A phenylalanine stands out from the β-sheet of our target, a DUF2914 domain-containing protein. It shares the site with other nonpolar side chains, several acidic residues and a short loop. The binder, an 85-residue minibinder, meets this surface with its first helix, its loops and its own strands.

Target sequence: MKKMWIIFIIFLISCESKEKVTGLVDYATEPVIEDILLAKRIYDGMPQGIADYFYRGDTVNLWILWEESRDTHEITSLWFNPSGNLEDSLTLRIVAGKHLITIFSKPMAMYSDTGEWEIAVFSDGDFKASVIFYLDE

Starting binder sequence: MSRRRRKLTPAERREARRRLIREIAEVFRELVALGPRPGEVRARRIRNPNGRPLYVLAYRNPDGTFTFFAAESPASVEAFVRALR

Co-folded model of the target and the binder:
Amino acid sequence: MKKMWIIFIIFLISCESKEKVTGLVDYATEPVIEDILLAKRIYDGMPQGIADYFYRGDTVNLWILWEESRDTHEITSLWFNPSGNLEDSLTLRIVAGKHLITIFSKPMAMYSDTGEWEIAVFSDGDFKASVIFYLDE
Amino acid sequence: MSRRRRKLTPAERREARRRLIREIAEVFRELVALGPRPGEVRARRIRNPNGRPLYVLAYRNPDGTFTFFAAESPASVEAFVRALR
């Protein structure tokens, strides 16, 4: 199936819409996100089982494809639980040049709150994107 | 009664969460603007929706780049910074 992501720019453009699918992509600064998605598994660096729903016990894999960058960047993902609280902060560095894929993985505990989660992605402290997933029992 | 009861709609909860995300983004930018020296940490305390403090920090790496972090626990912040140094 096609890679799917939610773009905040589209969300902003359709502000009159009451039903927000959610997703924010900042195209103003490098590094530029080419694709962003969630998957049930990563195999050989590639996403398998692309989805926006998961179950307790699953690992949620956030997979990001970047356009080529000339600089080293620090990528941070902030994971917000259904109550809206920040629950996890994960950081990786993209080595300068050809580092095109970033993967953040969170094993969801059997006690993880069910409901709507959001992951906010930052590059060097600047907001880049967000993605929503749903956790079920 | 409790503010954590189901008075907020899903859309309202999402908007509140998005407000927090924007607030954290602004804090990251402000911490960088303070001009910390390599090896220094700058931090600000804000509030999670559950009322607990949320510590937002920027660490200036020896190579001049920044590492960002946020957590509810001061101990988690200290452990993170120690692991970087």

That phenylalanine is the target's Phe80, and the binder's Arg17, Leu20, Ile21 and Ile24 initially gather around it. All structures and binding effects described here come from computation, not from experiment. Each candidate carries substitutions in the binder and is compared with the baseline, the best design so far.

## Candidate 1

What do F69W and A71V do in the binder's third strand?

Result: Predicted binding is reduced. Trp69 rests on the target's Ser89 just as Phe69 does, while Val71 loses alanine's faint contact with target Leu86. The added bulk finds no new partner.

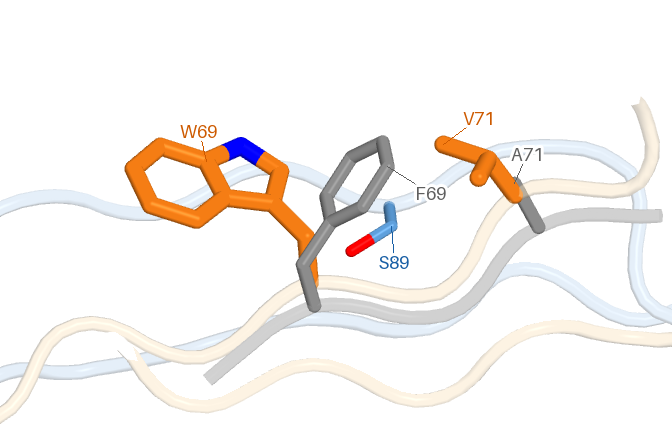
F69W and A71V near target Ser89, with old side chains in gray, new ones in orange and target residues in blue. In every panel, a dashed line is a polar contact in that particular model; the text follows the consensus of the predictions, so the two can differ.

## Candidate 2

How does the binder respond to I24A in the helix, P49N in a loop and T67Y in the third strand?

Result: Computed binding goes down sharply, and the complex cannot be modelled reliably. In the baseline, Ile24 covers the target's Leu78 and Phe80, Pro49 lies against its Gly84 and Asn85, and Thr67 touches its Glu74. Disturbing any of these could be responsible.

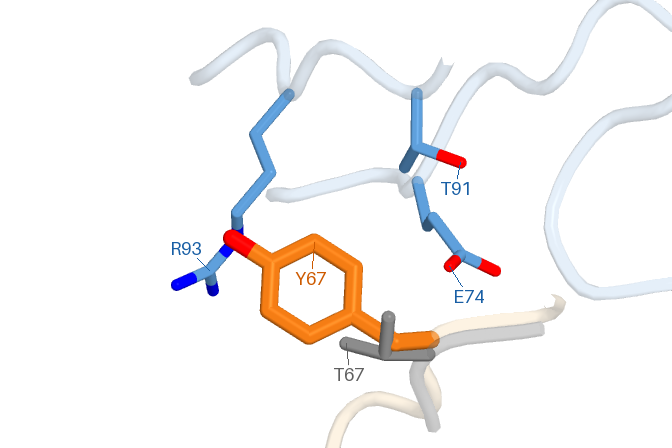
T67Y beside target Glu74, Thr91 and Arg93.

## Candidate 3

What happens when F68Y and F69H put polar groups on neighboring rings of the third strand?

Result: The candidate scores above the baseline. Tyr68 keeps the packing on the target's Asp124 and Gly125 and adds a hydrogen bond to the Asp124 backbone. His69 now hydrogen-bonds to target Ser89 as well as resting on it. Polar rings seem to suit these polar partners, and both substitutions enter the baseline.

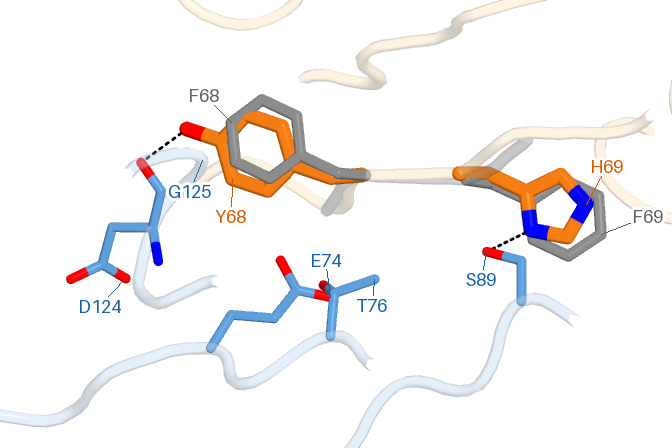
F68Y and F69H among target Glu74, Thr76, Ser89, Asp124 and Gly125.

## Candidate 4

What follows from R17E and A25L in the helix, with E72Y in a loop?

Result: Predicted binding is greatly reduced, with no dependable placement of the binder. Arg17 forms salt bridges with the target's Glu116 and Glu118, so a glutamate here would probably be repelled. The larger side chains replacing Ala25, by target Phe122, and Glu72, by target Asn85, may also contribute.

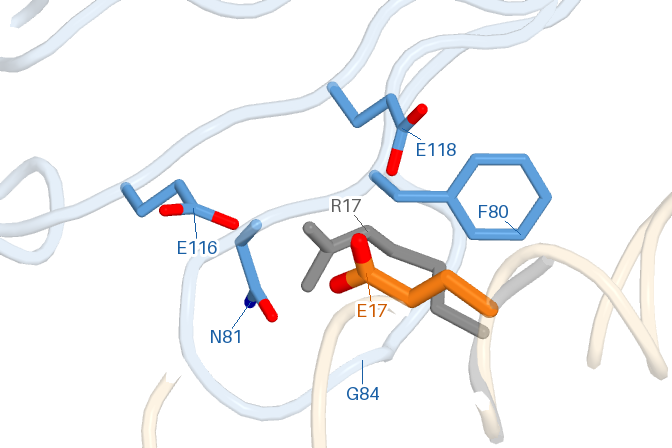
R17E, laid onto the baseline pose, near target Phe80, Glu116 and Glu118.

## Candidate 5

Where do R13G and R17V, both in the helix, take the design?

Result: It scores far below the baseline, and its position on the target is uncertain. Arg13 only grazes target Pro82, but valine cannot replace Arg17's pairing with the target's glutamates. Glycine and valine are also poorer helix formers than arginine.

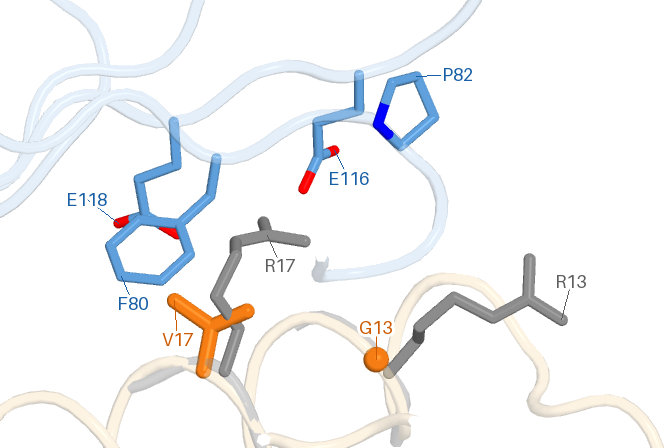
R17V and R13G, laid onto the baseline pose, near target Phe80, Pro82, Glu116 and Glu118.

## Candidate 6

What is the effect of R14Y in the helix together with A70T in the third strand?

Result: Computed binding falls steeply. Tyr14 still touches the target's Ile132 but lacks arginine's salt bridge to its Glu116 and hydrogen bond to its Tyr134. Thr70 trades packing on target Leu78 for Leu86 and loses the backbone hydrogen bond to target Ser89. Either loss could matter.

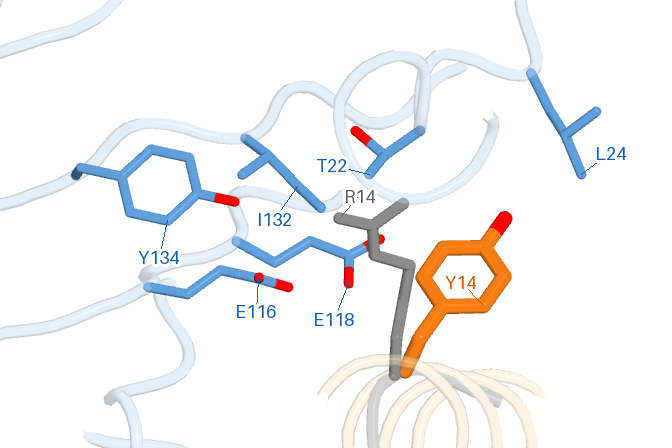
R14Y near target Glu116, Glu118, Ile132 and Tyr134.

## Candidate 7

How do R14K and F28D in the helix combine with D63E in a loop?

Result: Predicted binding is much reduced, and no trustworthy complex emerges. Positions 14 and 63 keep the charges that pair with target Glu116 and Arg93, although their reach changes. F28D is the likelier cause, since it puts a charge where a ring covers the target's Phe122 and Gly125, but it is not tested alone.

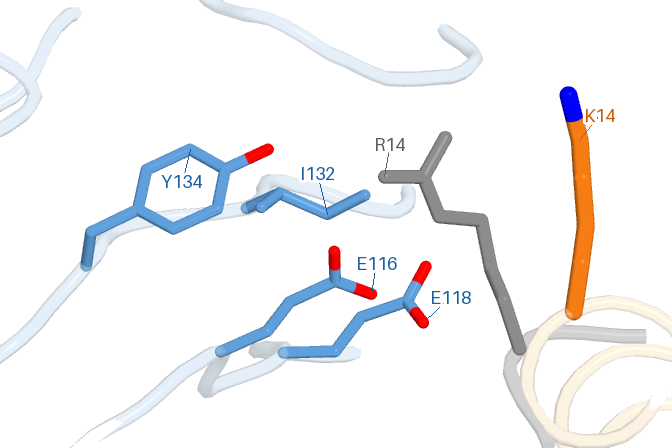
R14K, laid onto the baseline pose, near target Glu116, Ile132 and Tyr134.

## Candidate 8

What comes of R18A and I21M in the middle of the helix?

Result: The candidate scores well below the baseline. Ala18 gives up the salt bridge to target Glu118. Met21 retains the target's Phe80 and Ala120 but loses its Phe122 and Phe127, and the binder's Phe28 also loses its packing. Branched isoleucine may fill this hydrophobic patch better than flexible methionine.

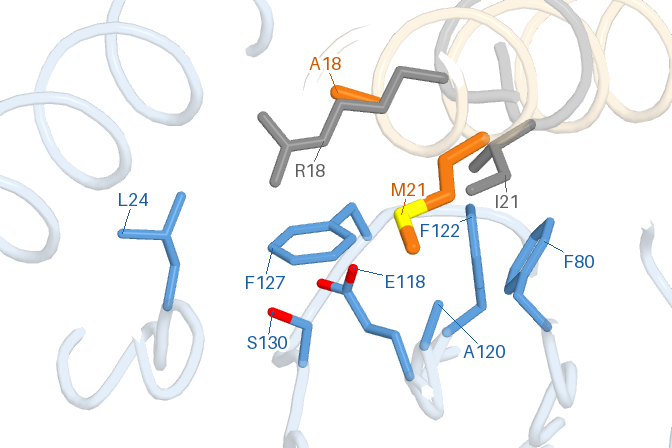
I21M and R18A by target Phe80, Glu118, Ala120, Phe122 and Phe127.

## Candidate 9

What do R17K and R18N change opposite the target's glutamates?

Result: Computed binding goes down a long way. Lys17 pairs with target Glu118 but no longer with Glu116, and neutral Asn18 hardly reaches Glu118. The thinner network of salt bridges is a plausible cause.

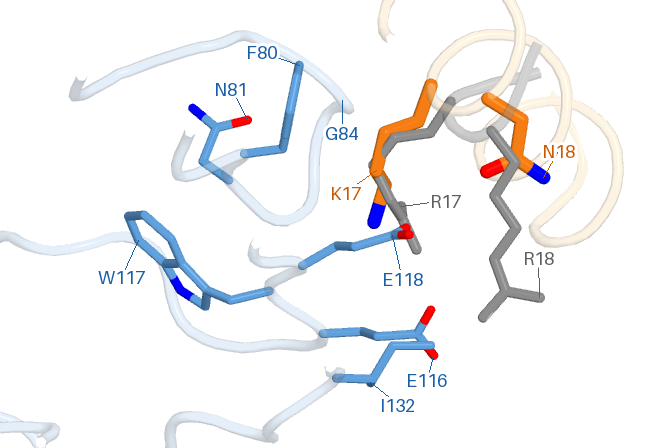
R17K and R18N near target Phe80, Glu116 and Glu118.

## Candidate 10

How does the design fare with R52A in a loop and Y68S in the third strand?

Result: Predicted binding is heavily reduced. Ala52 drops only a marginal contact with target Asn85. Ser68 loses the ring's packing on target Asp124 and Gly125 and the hydrogen bond to Asp124, while its backbone switches from target Thr91 to Thr76. The missing ring looks like the larger loss.

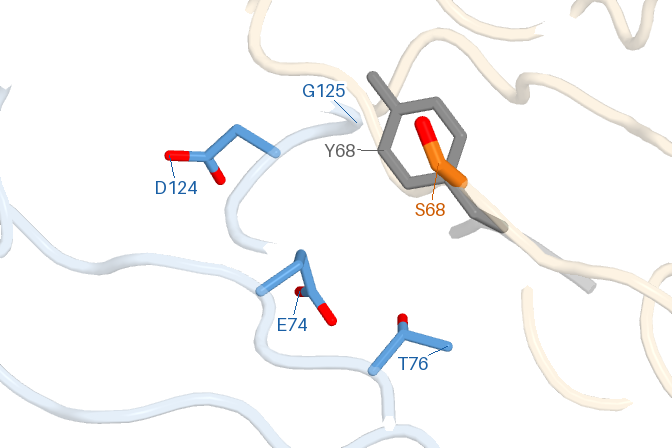
Y68S among target Glu74, Thr76, Asp124 and Gly125.

## Candidate 11

What happens with R17S and F28Y along the helix?

Result: Predicted binding is essentially unchanged, and the baseline stays. Ser17 forfeits the salt bridges but touches target Phe80 and hydrogen-bonds to target Glu118. Tyr28 packs as Phe28 does. New contacts from the binder's Leu8 and Arg13 may compensate, so Arg17 is replaceable in at least this setting.

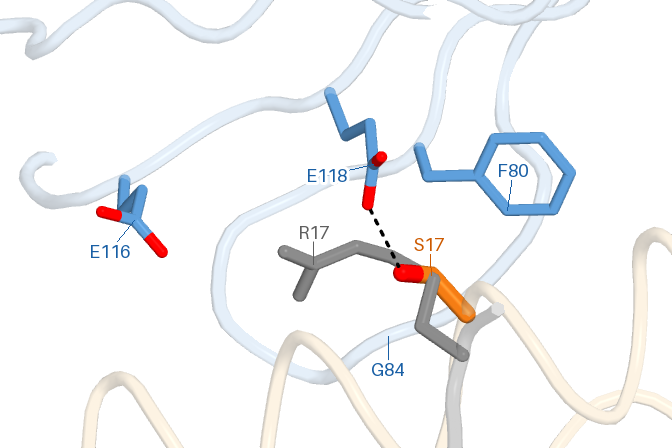
R17S near target Phe80, Gly84, Glu116 and Glu118.

## Candidate 12

What do F28W in the helix and E72S in a loop bring?

Result: Computed binding goes up. Trp28 keeps the target's Phe122 and Gly125 and also reaches its Leu78, as suits a broad ring on a nonpolar surface. Ser72 exchanges glutamate's packing on target Asn85 for a hydrogen bond to the backbone of target Leu86. The pair is carried forward, with the share of each unknown.

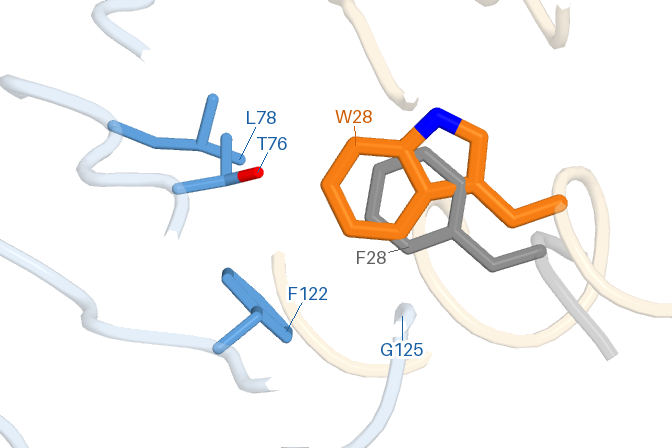
F28W against target Thr76, Leu78, Phe122 and Gly125.

## Candidate 13

How do P10Q and E23R in the helix work with N50I in a loop?

Result: Predicted binding is improved. Gln10 touches target Glu116, where proline has no lasting contact. Ile50 packs on target Gly84 in place of asparagine's contacts with Asn85, and position 23 stays clear of the target. The binder's Arg13 also gains hydrogen bonds to the backbone of target Pro82 and Ser83. All three substitutions join the baseline, and none can be credited alone.

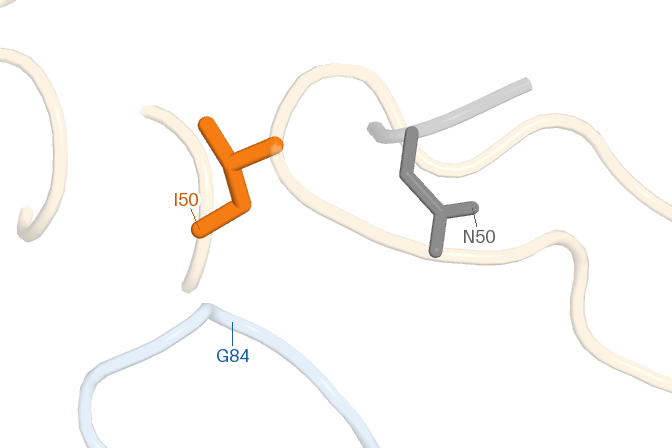
N50I beside target Gly84, with the old binder laid onto the new pose.

## Candidate 14

What follows from R13Y and R17F in the helix, plus A71P in the third strand?

Result: The candidate scores far below the baseline, with no reliable binding geometry. The rings cannot reproduce Arg13's hold on the target's loop backbone or Arg17's salt bridges. Proline, near target Leu86, may also distort the binder's strand.

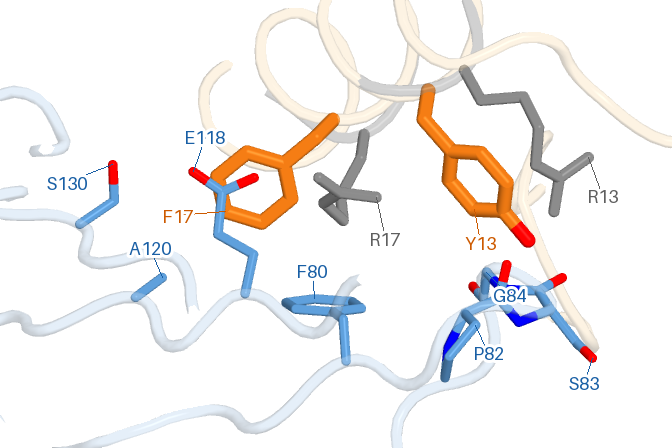
R17F and R13Y, laid onto the baseline pose, near target Phe80, Pro82, Ser83 and Glu118.

## Candidate 15

What is the effect of L54K in the second strand and A70V in the third?

Result: Computed binding drops sharply. Lys54 still touches target Leu86, and Val70 adds Leu86 to alanine's contacts, so the local contacts explain little. A charge against leucine may be costly, and the binder's Arg13 and Arg14 lose hydrogen bonds farther away.

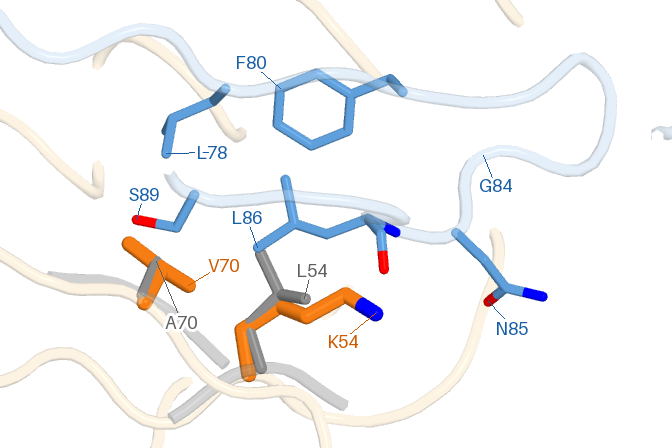
A70V and L54K near target Leu78, Phe80, Leu86 and Ser89.

## Candidate 16

Where do Q10F and A25L, both in the helix, lead?

Result: The design scores below the baseline. Phe10 loses the contact with target Glu116. Leu25 keeps target Phe122 and adds Asp126, but the binder's Tyr68 and Ser72 lose hydrogen bonds to the target's backbone. The larger side chain may nudge the binder out of place.

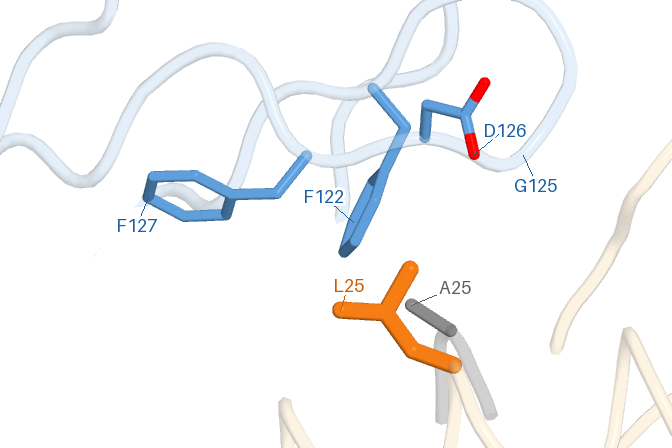
A25L near target Phe122, Gly125, Asp126 and Phe127.

## Candidate 17

How does R18G in the helix combine with Y68S in the third strand?

Result: Predicted binding is reduced. Gly18 loses the salt bridge to target Glu118. Ser68 hydrogen-bonds to target Glu74, and through its backbone to Thr91, but again leaves target Asp124 and Gly125 uncovered. The new bonds apparently do not offset the losses.

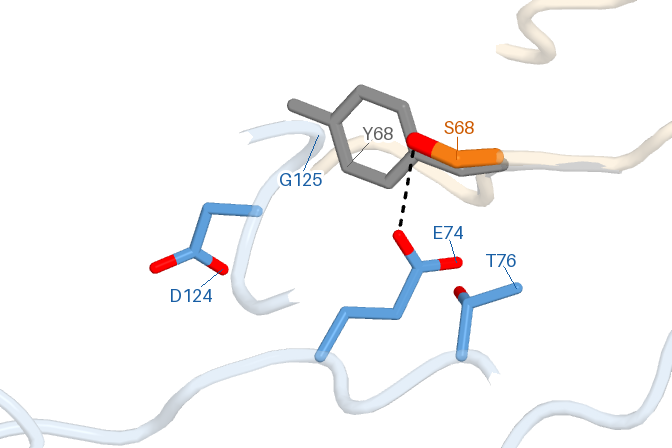
Y68S near target Glu74, Asp124 and Gly125, with the old binder laid onto the new pose.

## Candidate 18

What do Y68Q and A70I do within the third strand?

Result: Computed binding goes down. Gln68 keeps target Gly125 but loses Asp124. Ile70 adds target Leu86, while the binder's Ile24 and Trp28 both leave target Leu78. Extra bulk at position 70 may displace the helix.

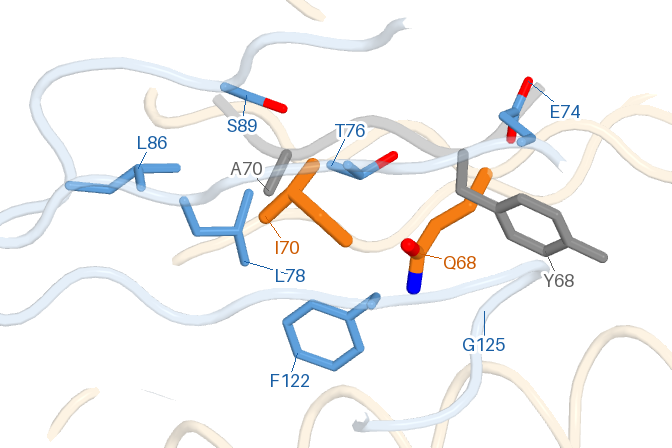
Y68Q and A70I among target Glu74, Leu78, Leu86, Ser89 and Gly125.

## Candidate 19

What comes of I50A in a loop and A71G in the third strand?

Result: The candidate scores below the baseline. Ala50 loses the packing on target Gly84 and only brushes Asn85. Gly71 keeps a faint contact with target Leu86, although its flexibility may loosen the strand.

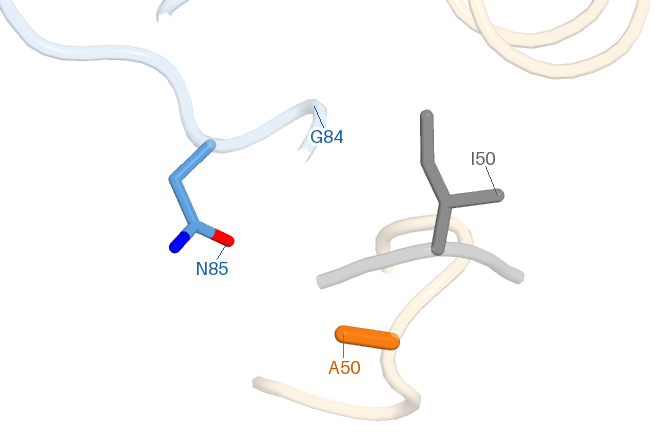
I50A beside target Gly84 and Asn85.

## What this target wants

Candidate 13 is the best design, carrying P10Q, E23R, F28W, N50I, F68Y, F69H and E72S. It scores far above the starting binder, and its interface is predicted with confidence.

Final binder sequence: MSRRRRKLTQAERREARRRLIRRIAEVWRELVALGPRPGEVRARRIRNPIGRPLYVLAYRNPDGTFTYHAASSPASVEAFVRALR

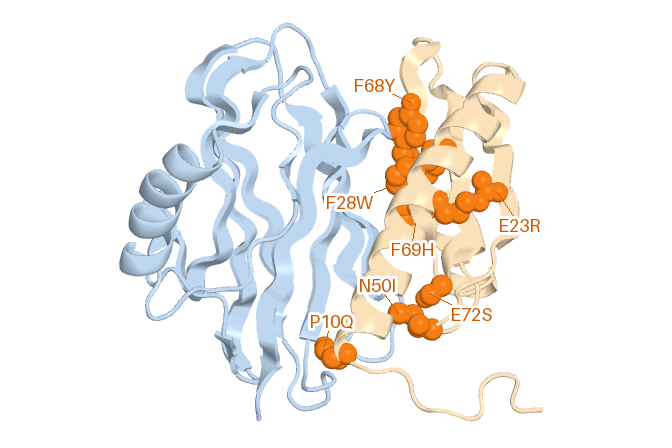
The final complex, with the target in pale blue, the binder in pale orange and side chains that differ from the start as orange spheres.

The predictions favor a helix with a hydrophobic stretch: Ile21, Ile24, a small Ala25 and a broad Trp28, covering the target's Leu78, Phe80, Phe122 and Phe127. Beside it, they favor arginines at binder positions 14, 17 and 18, facing target Glu116 and Glu118, although serine at 17 is tolerated alongside F28Y. Arg13 holds the backbone of the target's loop.

Along the binder's third strand, the preferred residues are Tyr68 against target Asp124 and Gly125, His69 at target Ser89 and a small Ala70. Nearby, the binder's Ile50, Leu54 and Ser72 meet the target from Gly84 to Leu86.

The predictions argue against acidic residues at binder positions 17 and 28, a charge at 54, losing Arg18 or the ring at 68, and larger side chains at 25 or 70. Because every candidate combines substitutions, these preferences for single positions remain inferences.